# Fitting a nanobody to the helices of an HPt domain

A histidine juts from a helix of our target, an HPt domain-containing protein from Pseudomonadota. Beside it lie an aspartate and a stretch of glycines and hydrophobic residues, and a nanobody is modelled across this surface.

Target sequence: MSAAIDPTESPEWEAARLEWWQQTKGELERLQQAVNGASPGSLKLETIYAPMHDMAGLAGVLGYPLLGKIARGLIETLRKGANPLDERMLTVAKAHLAALVALHAKDVRGEGGPAGVAVIAKLASIHA

Starting nanobody: EVQLVESGGGLVQAGGSLRLSCVASGIDVSKYAIAWYRQPPGNERDWVATIFKIVTDYADSVKGRFTVSRDNAKNTLYLQMNSLEPEDTATYYCWDMRNQIWGQGTLVTVSS

The two are predicted to dock like this:
């Protein structure tokens, strides 16, 4: 049993986590709507890049490494594809954002256990 | 007003080490998430590492080679880079979560 100090129990960490969590909800919903409404050639990478970039840099230290990993995976894949996004890259973006929205809605923390492994594997299987 | 100033970049041979500094003013580095990013020549900016309190996280490509740390008395973040590879060549920036402010960057060139 551990009685060691856990930084994720500090008021400052929790306040930062909650603020980020609430802002992220709005960002993910906005991005999902944009991607779902886009046709090939209509959505620029730049629309997705900054929010995913911020999530990739912050999620892990705020207790959500699975979300961070998915955001990094999306950026890595889209960076190699067409800009504006073609049909293949829109499919990739839709899948990653659907996963991020679902995991956010359920407050999935950490690596997500077996479900997290399954999500990562599924997203990897759609890689162009 | 918040300001971040990176320094410590330079030319280093592959396999070498380098320590970057990010001096902050207008923000307490002990209370906010601060991150290191890098922009390789001709490429987009990539996340490298983040520190928030004592919690750290690293991009897979740098795990085991790079260490982020903080000196609260000097309000400074460090990035210790070991076992450098030519692919680590980039301008390195620090970024602060609270104000979403970037520093001006410090160039690291790793020669083969």
């Amino acid at each position: 049993m551990s009685a060691a100090i856990d930084p994720t129990e500090s008021p400052e960490w929790e306040a930062a986590r909650l603020e980020w969590w609430q802002q992220t909800k709005g960002e993910l919903e906005r991005l999902q709507q944009a991607v779902n409404g886009a046709s090939p050639g209509s959505l620029k990478l730049e629309t997705i890049y900054a929010p995913m970039h911020d999530m990739a840099g912050l999620a892990g230290v705020l207790g959500y490494p699975l979300l961070g990993k998915i955001a990094r995976g999306l950026i890595e894949t889209l960076r190699k594809g067409a800009n504006p996004l073609d049909e293949r890259m829109l499919t990739v973006a839709k899948a990653h954002l659907a996963a991020l929205v679902a995991l956010h809605a359920k407050d999935v923390r950490g690596e997500g256990g077996p479900a997290g492994v399954a999500v990562i594997a599924k997203l990897a299987s759609i890689h162009a | 007003e918040v300001q971040l100033v990176e320094s410590g970049g330079g030319l280093v041979q592959a396999g070498g080490s380098l320590r970057l500094s990010c001096v902050a003013s207008g923000i307490d580095v002990s209370k906010y998430a601060i991150a290191w990013y890098r922009q390789p020549p001709g490429n987009e900016r990539d996340w490298v590492a983040t520190i928030f309190k004592i919690v750290t996280d690293y991009a897979d490509s740098v795990k085991g080679r790079f260490t982020v740390s903080r000196d609260n008395a000097k309000n400074t973040l460090y990035l210790q880079m070991n076992s450098l590879e030519p692919e680590d060549t980039a301008t390195y920036y620090c970024w602060d979560m609270r104000n979403q402010i970037w520093g001006q960057g410090t160039l690291v060139t790793v020669s083969s």

Every structure and outcome here reflects how a prediction model sees the interface, and none is a laboratory measurement.

At the start, the nanobody's framework meets that histidine, His53, along with target Gly57, Arg72 and Arg79. Its CDR2 loop covers target Trp13 and Val61, while CDR3 reaches target Leu58. Each mutant is made from the best design so far and compared with it. Substitutions always refer to the binder.

## CDR2 and the surface around target Trp13

What does K53Y/D57S, a pair of substitutions in CDR2, do?

Result: Predicted binding is reduced. Binder Lys53 originally grazes target Pro7, Ser10 and Glu12, and binder Asp57 just reaches target Gly60 and Val61. The model cannot place the mutant with confidence, so there are no new contacts to explain the loss.

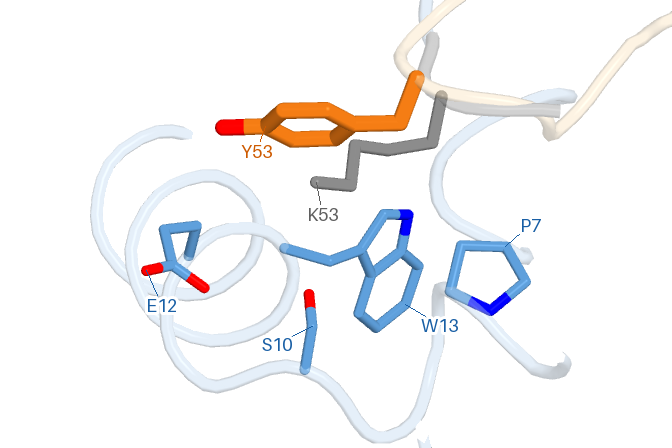
K53Y near target Pro7, Ser10, Glu12 and Trp13, with the old side chain in gray, the new one in orange and target residues in blue. In every panel, a dashed line is a polar contact in that particular model; only those that persist from model to model count as bonds in the text.

What about K53L/Q100K, which changes both CDR2 and CDR3?

Result: Predicted binding is improved, and both substitutions are carried forward. Binder Leu53 rests against target Glu12 and Trp13, where lysine made only glancing contact. Binder Lys100 forms a salt bridge with target Asp54, whereas glutamine had no steady partner. Either the hydrophobic packing or the charge pair could account for the gain.

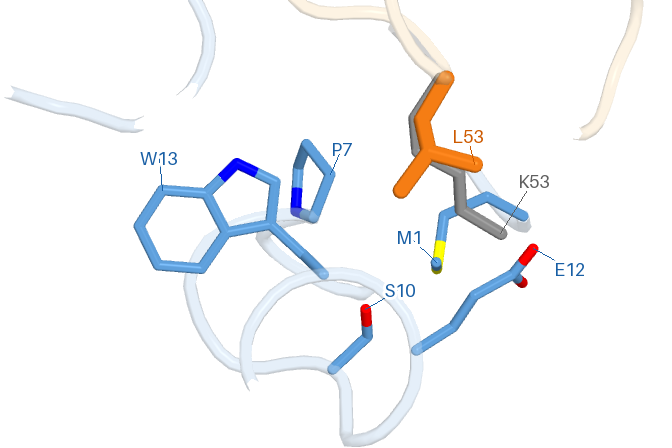
K53L beside target Pro7, Ser10, Glu12 and Trp13.

## The helix face around target Gly57

How does M97Y/R98K in CDR3 fare?

Result: Predicted affinity increases greatly, making this the best design so far. Binder Tyr97 covers the same target residues as methionine did: Asp54, Gly57 and Leu58. Binder Lys98 gives up the salt bridge that arginine made to target Glu19. A flat ring may suit the space over a glycine, though this mutant cannot separate the two substitutions.

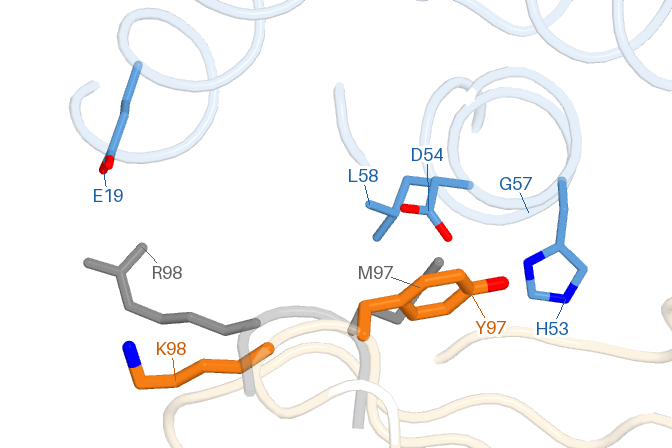
M97Y/R98K with target Glu19, Asp54, Gly57 and Leu58.

What happens when Y97Q exchanges that ring for an amide?

Result: The modelled interaction gets much weaker. Binder Gln97 still touches target Leu58 but loses Asp54 and Gly57. A flexible, polar side chain appears to cover this patch poorly.

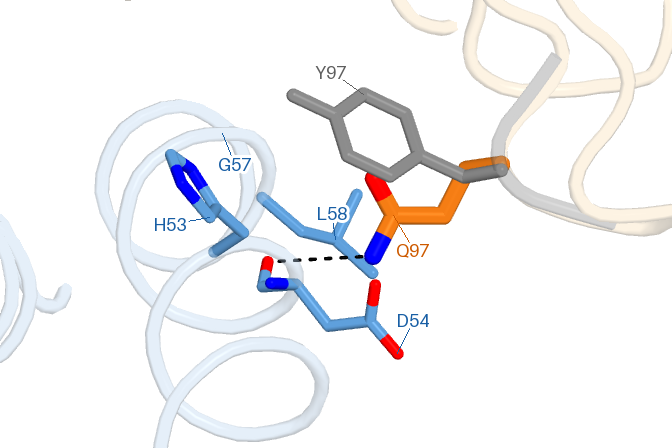
Y97Q with target His53, Asp54, Gly57 and Leu58.

How does T50N, at the base of CDR2, compare?

Result: Predicted binding is sharply reduced. Like threonine, binder Asn50 makes a hydrogen bond to the backbone of target Gly57 and touches Val61, so the contacts do not explain the drop. Threonine's compact, branched shape may simply fit better.

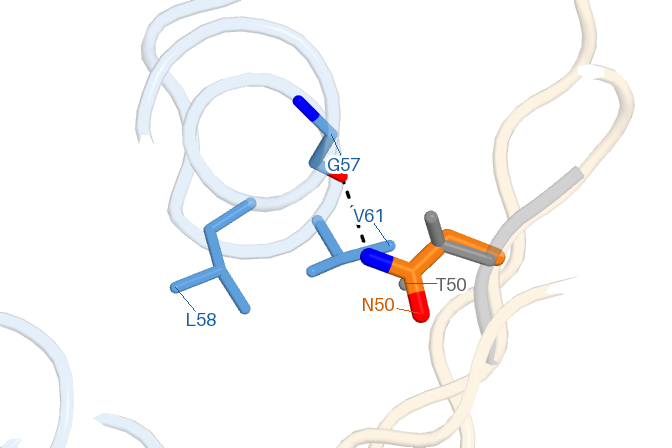
T50N next to target Gly57, Leu58 and Val61.

## The loops along target Glu12, Gly57 and Gly60

What follows from L53K/D57S in CDR2?

Result: By the model, this mutant is far less likely to bind. The pose shifts, and binder Lys53 only brushes target Glu12, where leucine lay against both Glu12 and Trp13. Binder Ser57 keeps aspartate's contact with target Gly60. Lost leucine packing is a plausible cause, but removing the aspartate's charge may also matter.

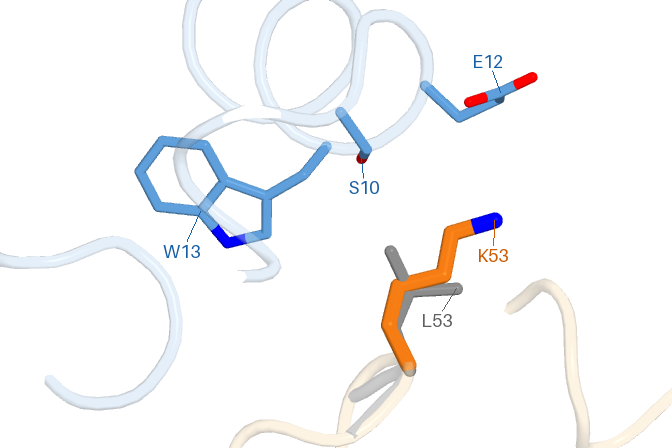
L53K near target Ser10, Glu12 and Trp13.

What does I54P/Y97W do, with a proline in CDR2 and a larger ring in CDR3?

Result: Predicted affinity decreases steeply. Binder position 54 trades target Ile5 for Pro7, while binder Trp97 keeps tyrosine's partners and adds target His53. Touching more residues does not guarantee a better fit: the ring may be too bulky, or proline may constrain its loop.

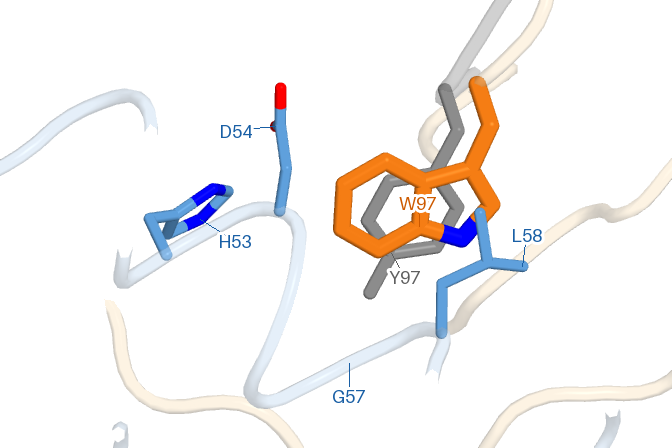
Y97W with target His53, Asp54, Gly57 and Leu58.

What if D57E lengthens the acidic side chain in CDR2?

Result: Predicted binding is essentially unchanged, and binder Asp57 stays. Glutamate keeps the contact with target Gly60 and adds Val61, while binder Asp46 comes near the like-charged target Glu76. Position 57 seems to tolerate extra length when its charge is preserved.

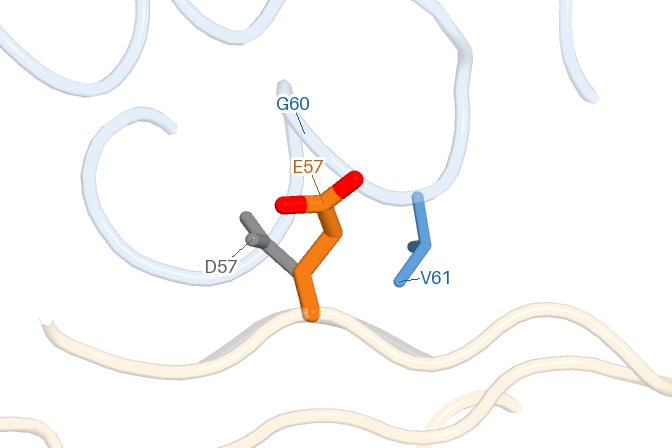
D57E beside target Gly60 and Val61.

How does an aliphatic side chain, introduced by Y97L, behave in CDR3?

Result: The substitution is computed to be strongly unfavorable. Binder Leu97 only skims target Asp54, Gly57 and Leu58, all of which tyrosine covers. Hydrophobicity alone appears insufficient, probably because leucine lacks the ring's reach and flat face.

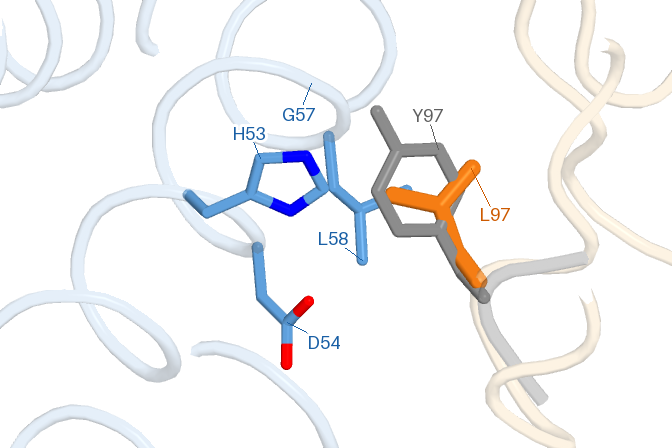
Y97L with target His53, Asp54, Gly57 and Leu58.

What comes of D57S/Y97H, which puts serine in CDR2 and a smaller ring in CDR3?

Result: The modelled interaction becomes far weaker. Binder His97 retains tyrosine's partners and adds a hydrogen bond to target Asp54, and binder Ser57 still meets target Gly60. The contacts offer no clear cause, and either the smaller, more polar ring or the missing acid could be responsible.

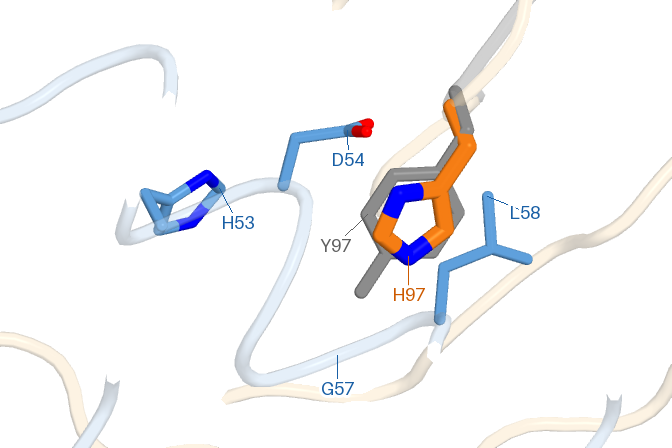
Y97H with target His53, Asp54, Gly57 and Leu58.

## Target Val61 and its surroundings

What is the effect of F52Y/T56R in CDR2?

Result: Predicted affinity stays about the same, and neither substitution is kept. Binder Tyr52 sits among target Trp13, Ala16, Val61 and Leu62, as phenylalanine does. Binder Arg56, like threonine, hardly reaches target Val61. Neither the added hydroxyl nor the charge finds a new partner.

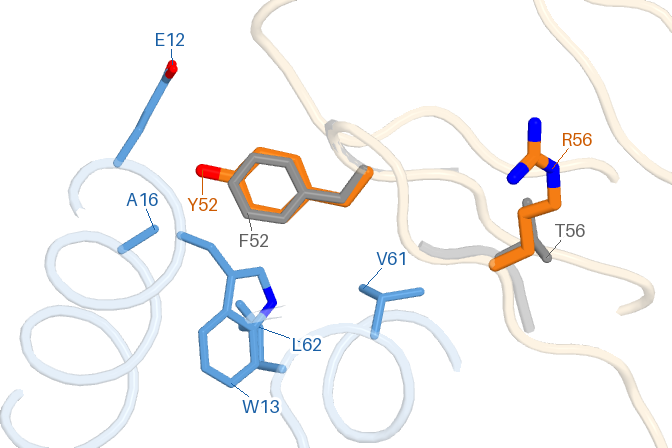
F52Y/T56R with target Trp13, Ala16, Val61 and Leu62.

What happens when D57Y replaces the CDR2 acid with a ring?

Result: Predicted binding is reduced. Binder Tyr57 keeps target Gly60, reaches Pro65 and forms a hydrogen bond to Glu111. These gains leave the outcome unexplained, though the lost negative charge or added bulk may outweigh them.

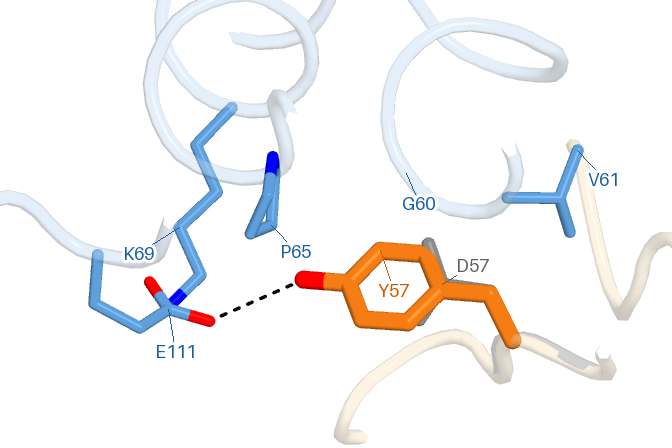
D57Y among target Gly60, Val61, Pro65, Lys69 and Glu111.

How does F52Y/Y97M, which returns methionine to CDR3, compare?

Result: The pair is computed to be highly unfavorable. Binder Tyr52 preserves phenylalanine's contacts, while binder Met97 holds target Gly57 and Leu58 but loses Asp54. Since F52Y is tolerated alongside T56R, losing the ring at position 97 is the likelier cause.

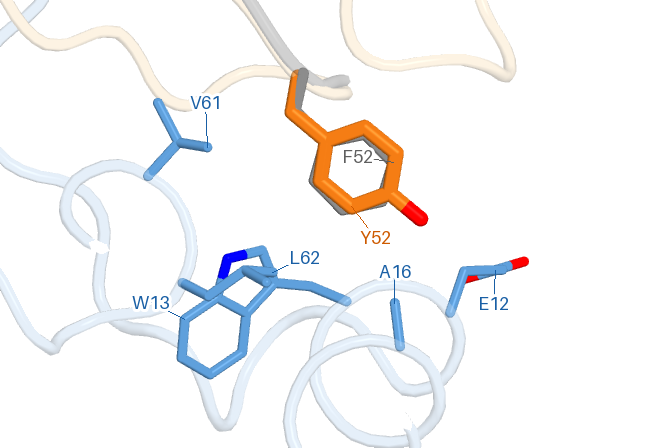
F52Y with target Trp13, Ala16, Val61 and Leu62.

## From the target's N-terminus to its glycine patch

What does removing a CDR2 side chain with I54G do?

Result: Predicted affinity increases, and binder Gly54 joins the best design so far. Isoleucine leans on target Ile5, whereas glycine only grazes Pro7. Binder Asp46 also comes near the like-charged target Glu76. Neither change explains the gain, but glycine's backbone freedom may let the loop settle more comfortably.

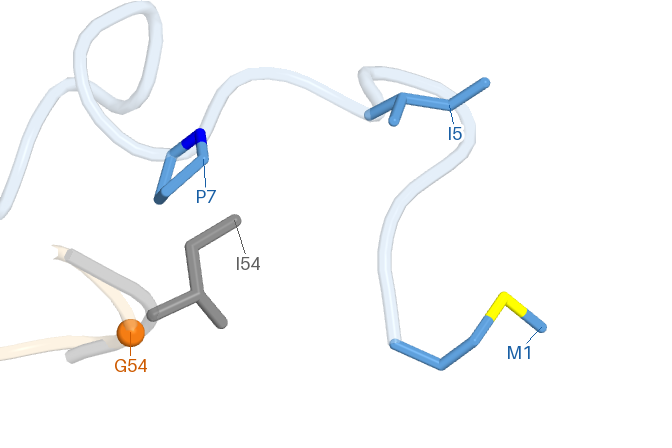
I54G near target Met1, Ile5 and Pro7.

What if Y97F takes the hydroxyl off the CDR3 tyrosine?

Result: Predicted binding is about unchanged, so binder Tyr97 remains. Phenylalanine covers the same target residues, Asp54, Gly57 and Leu58. This suggests that the six-membered ring does the work and the hydroxyl adds little.

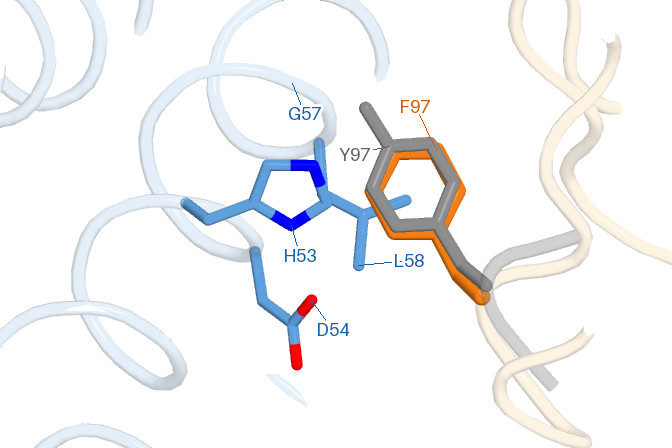
Y97F with target His53, Asp54, Gly57 and Leu58.

How does D57I, with a branched hydrophobic side chain in CDR2, fare?

Result: The model finds this mutant much less likely to bind. Binder Ile57 touches target Val61 as well as Gly60. Elsewhere, binder Arg45 loses its backbone hydrogen bond to target Arg79, and binder Asp46 is no longer close to target Glu76. Replacing the acid this way may disturb how the framework sits.

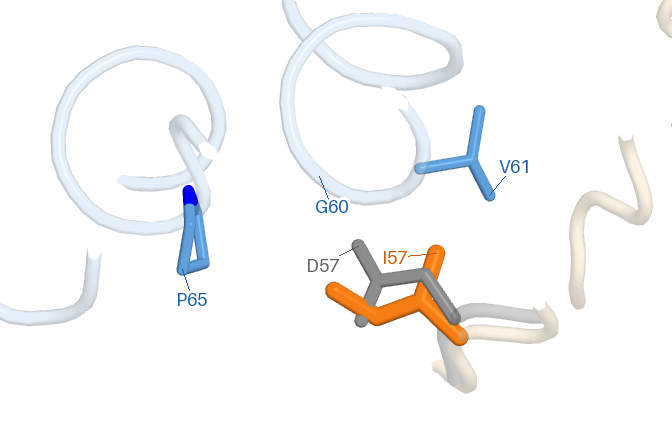
D57I beside target Gly60, Val61 and Pro65.

## The whole interface

The best design overall carries K53L/I54G/M97Y/R98K/Q100K. Its predicted binding is greatly improved over the start, and its interface is modelled with confidence.

Final nanobody: EVQLVESGGGLVQAGGSLRLSCVASGIDVSKYAIAWYRQPPGNERDWVATIFLGVTDYADSVKGRFTVSRDNAKNTLYLQMNSLEPEDTATYYCWDYKNKIWGQGTLVTVSS

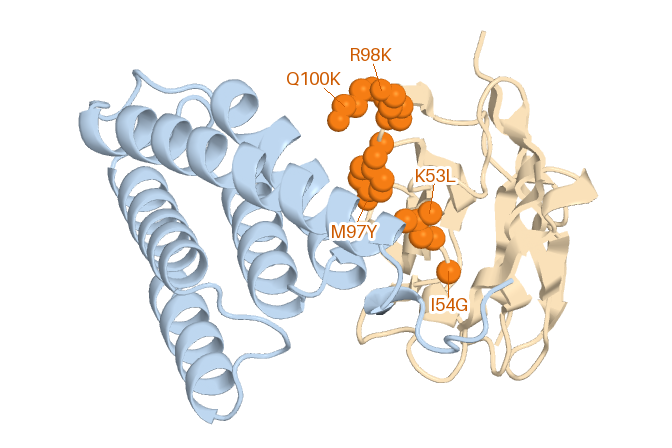
The final complex, with the target in pale blue, the binder in pale orange and side chains that differ from the start as orange spheres.

The predictions favor tyrosine or phenylalanine at binder position 97, lying over target Asp54, Gly57 and Leu58. In CDR2, they favor threonine at 50 against the backbone of target Gly57, glycine at 54, and an acid at 57 beside target Gly60. Binder Leu53 and Lys100 are favored as a pair, the first resting on target Glu12 and Trp13 and the second pairing with target Asp54.

An aromatic ring at binder position 52 covers the hydrophobic patch around target Trp13 and Val61. The framework also contributes, with Tyr37 on target His53, Trp47 on target Gly57 and Arg72, and Asp46 paired with target Arg79, although no mutant tests these framework positions.

By the model, the residues to avoid in the binder are glutamine, leucine and probably methionine at 97, asparagine at 50, and tyrosine or isoleucine at 57. On this surface, the predictions favor a side chain of suitable shape and charge over one that merely adds contacts.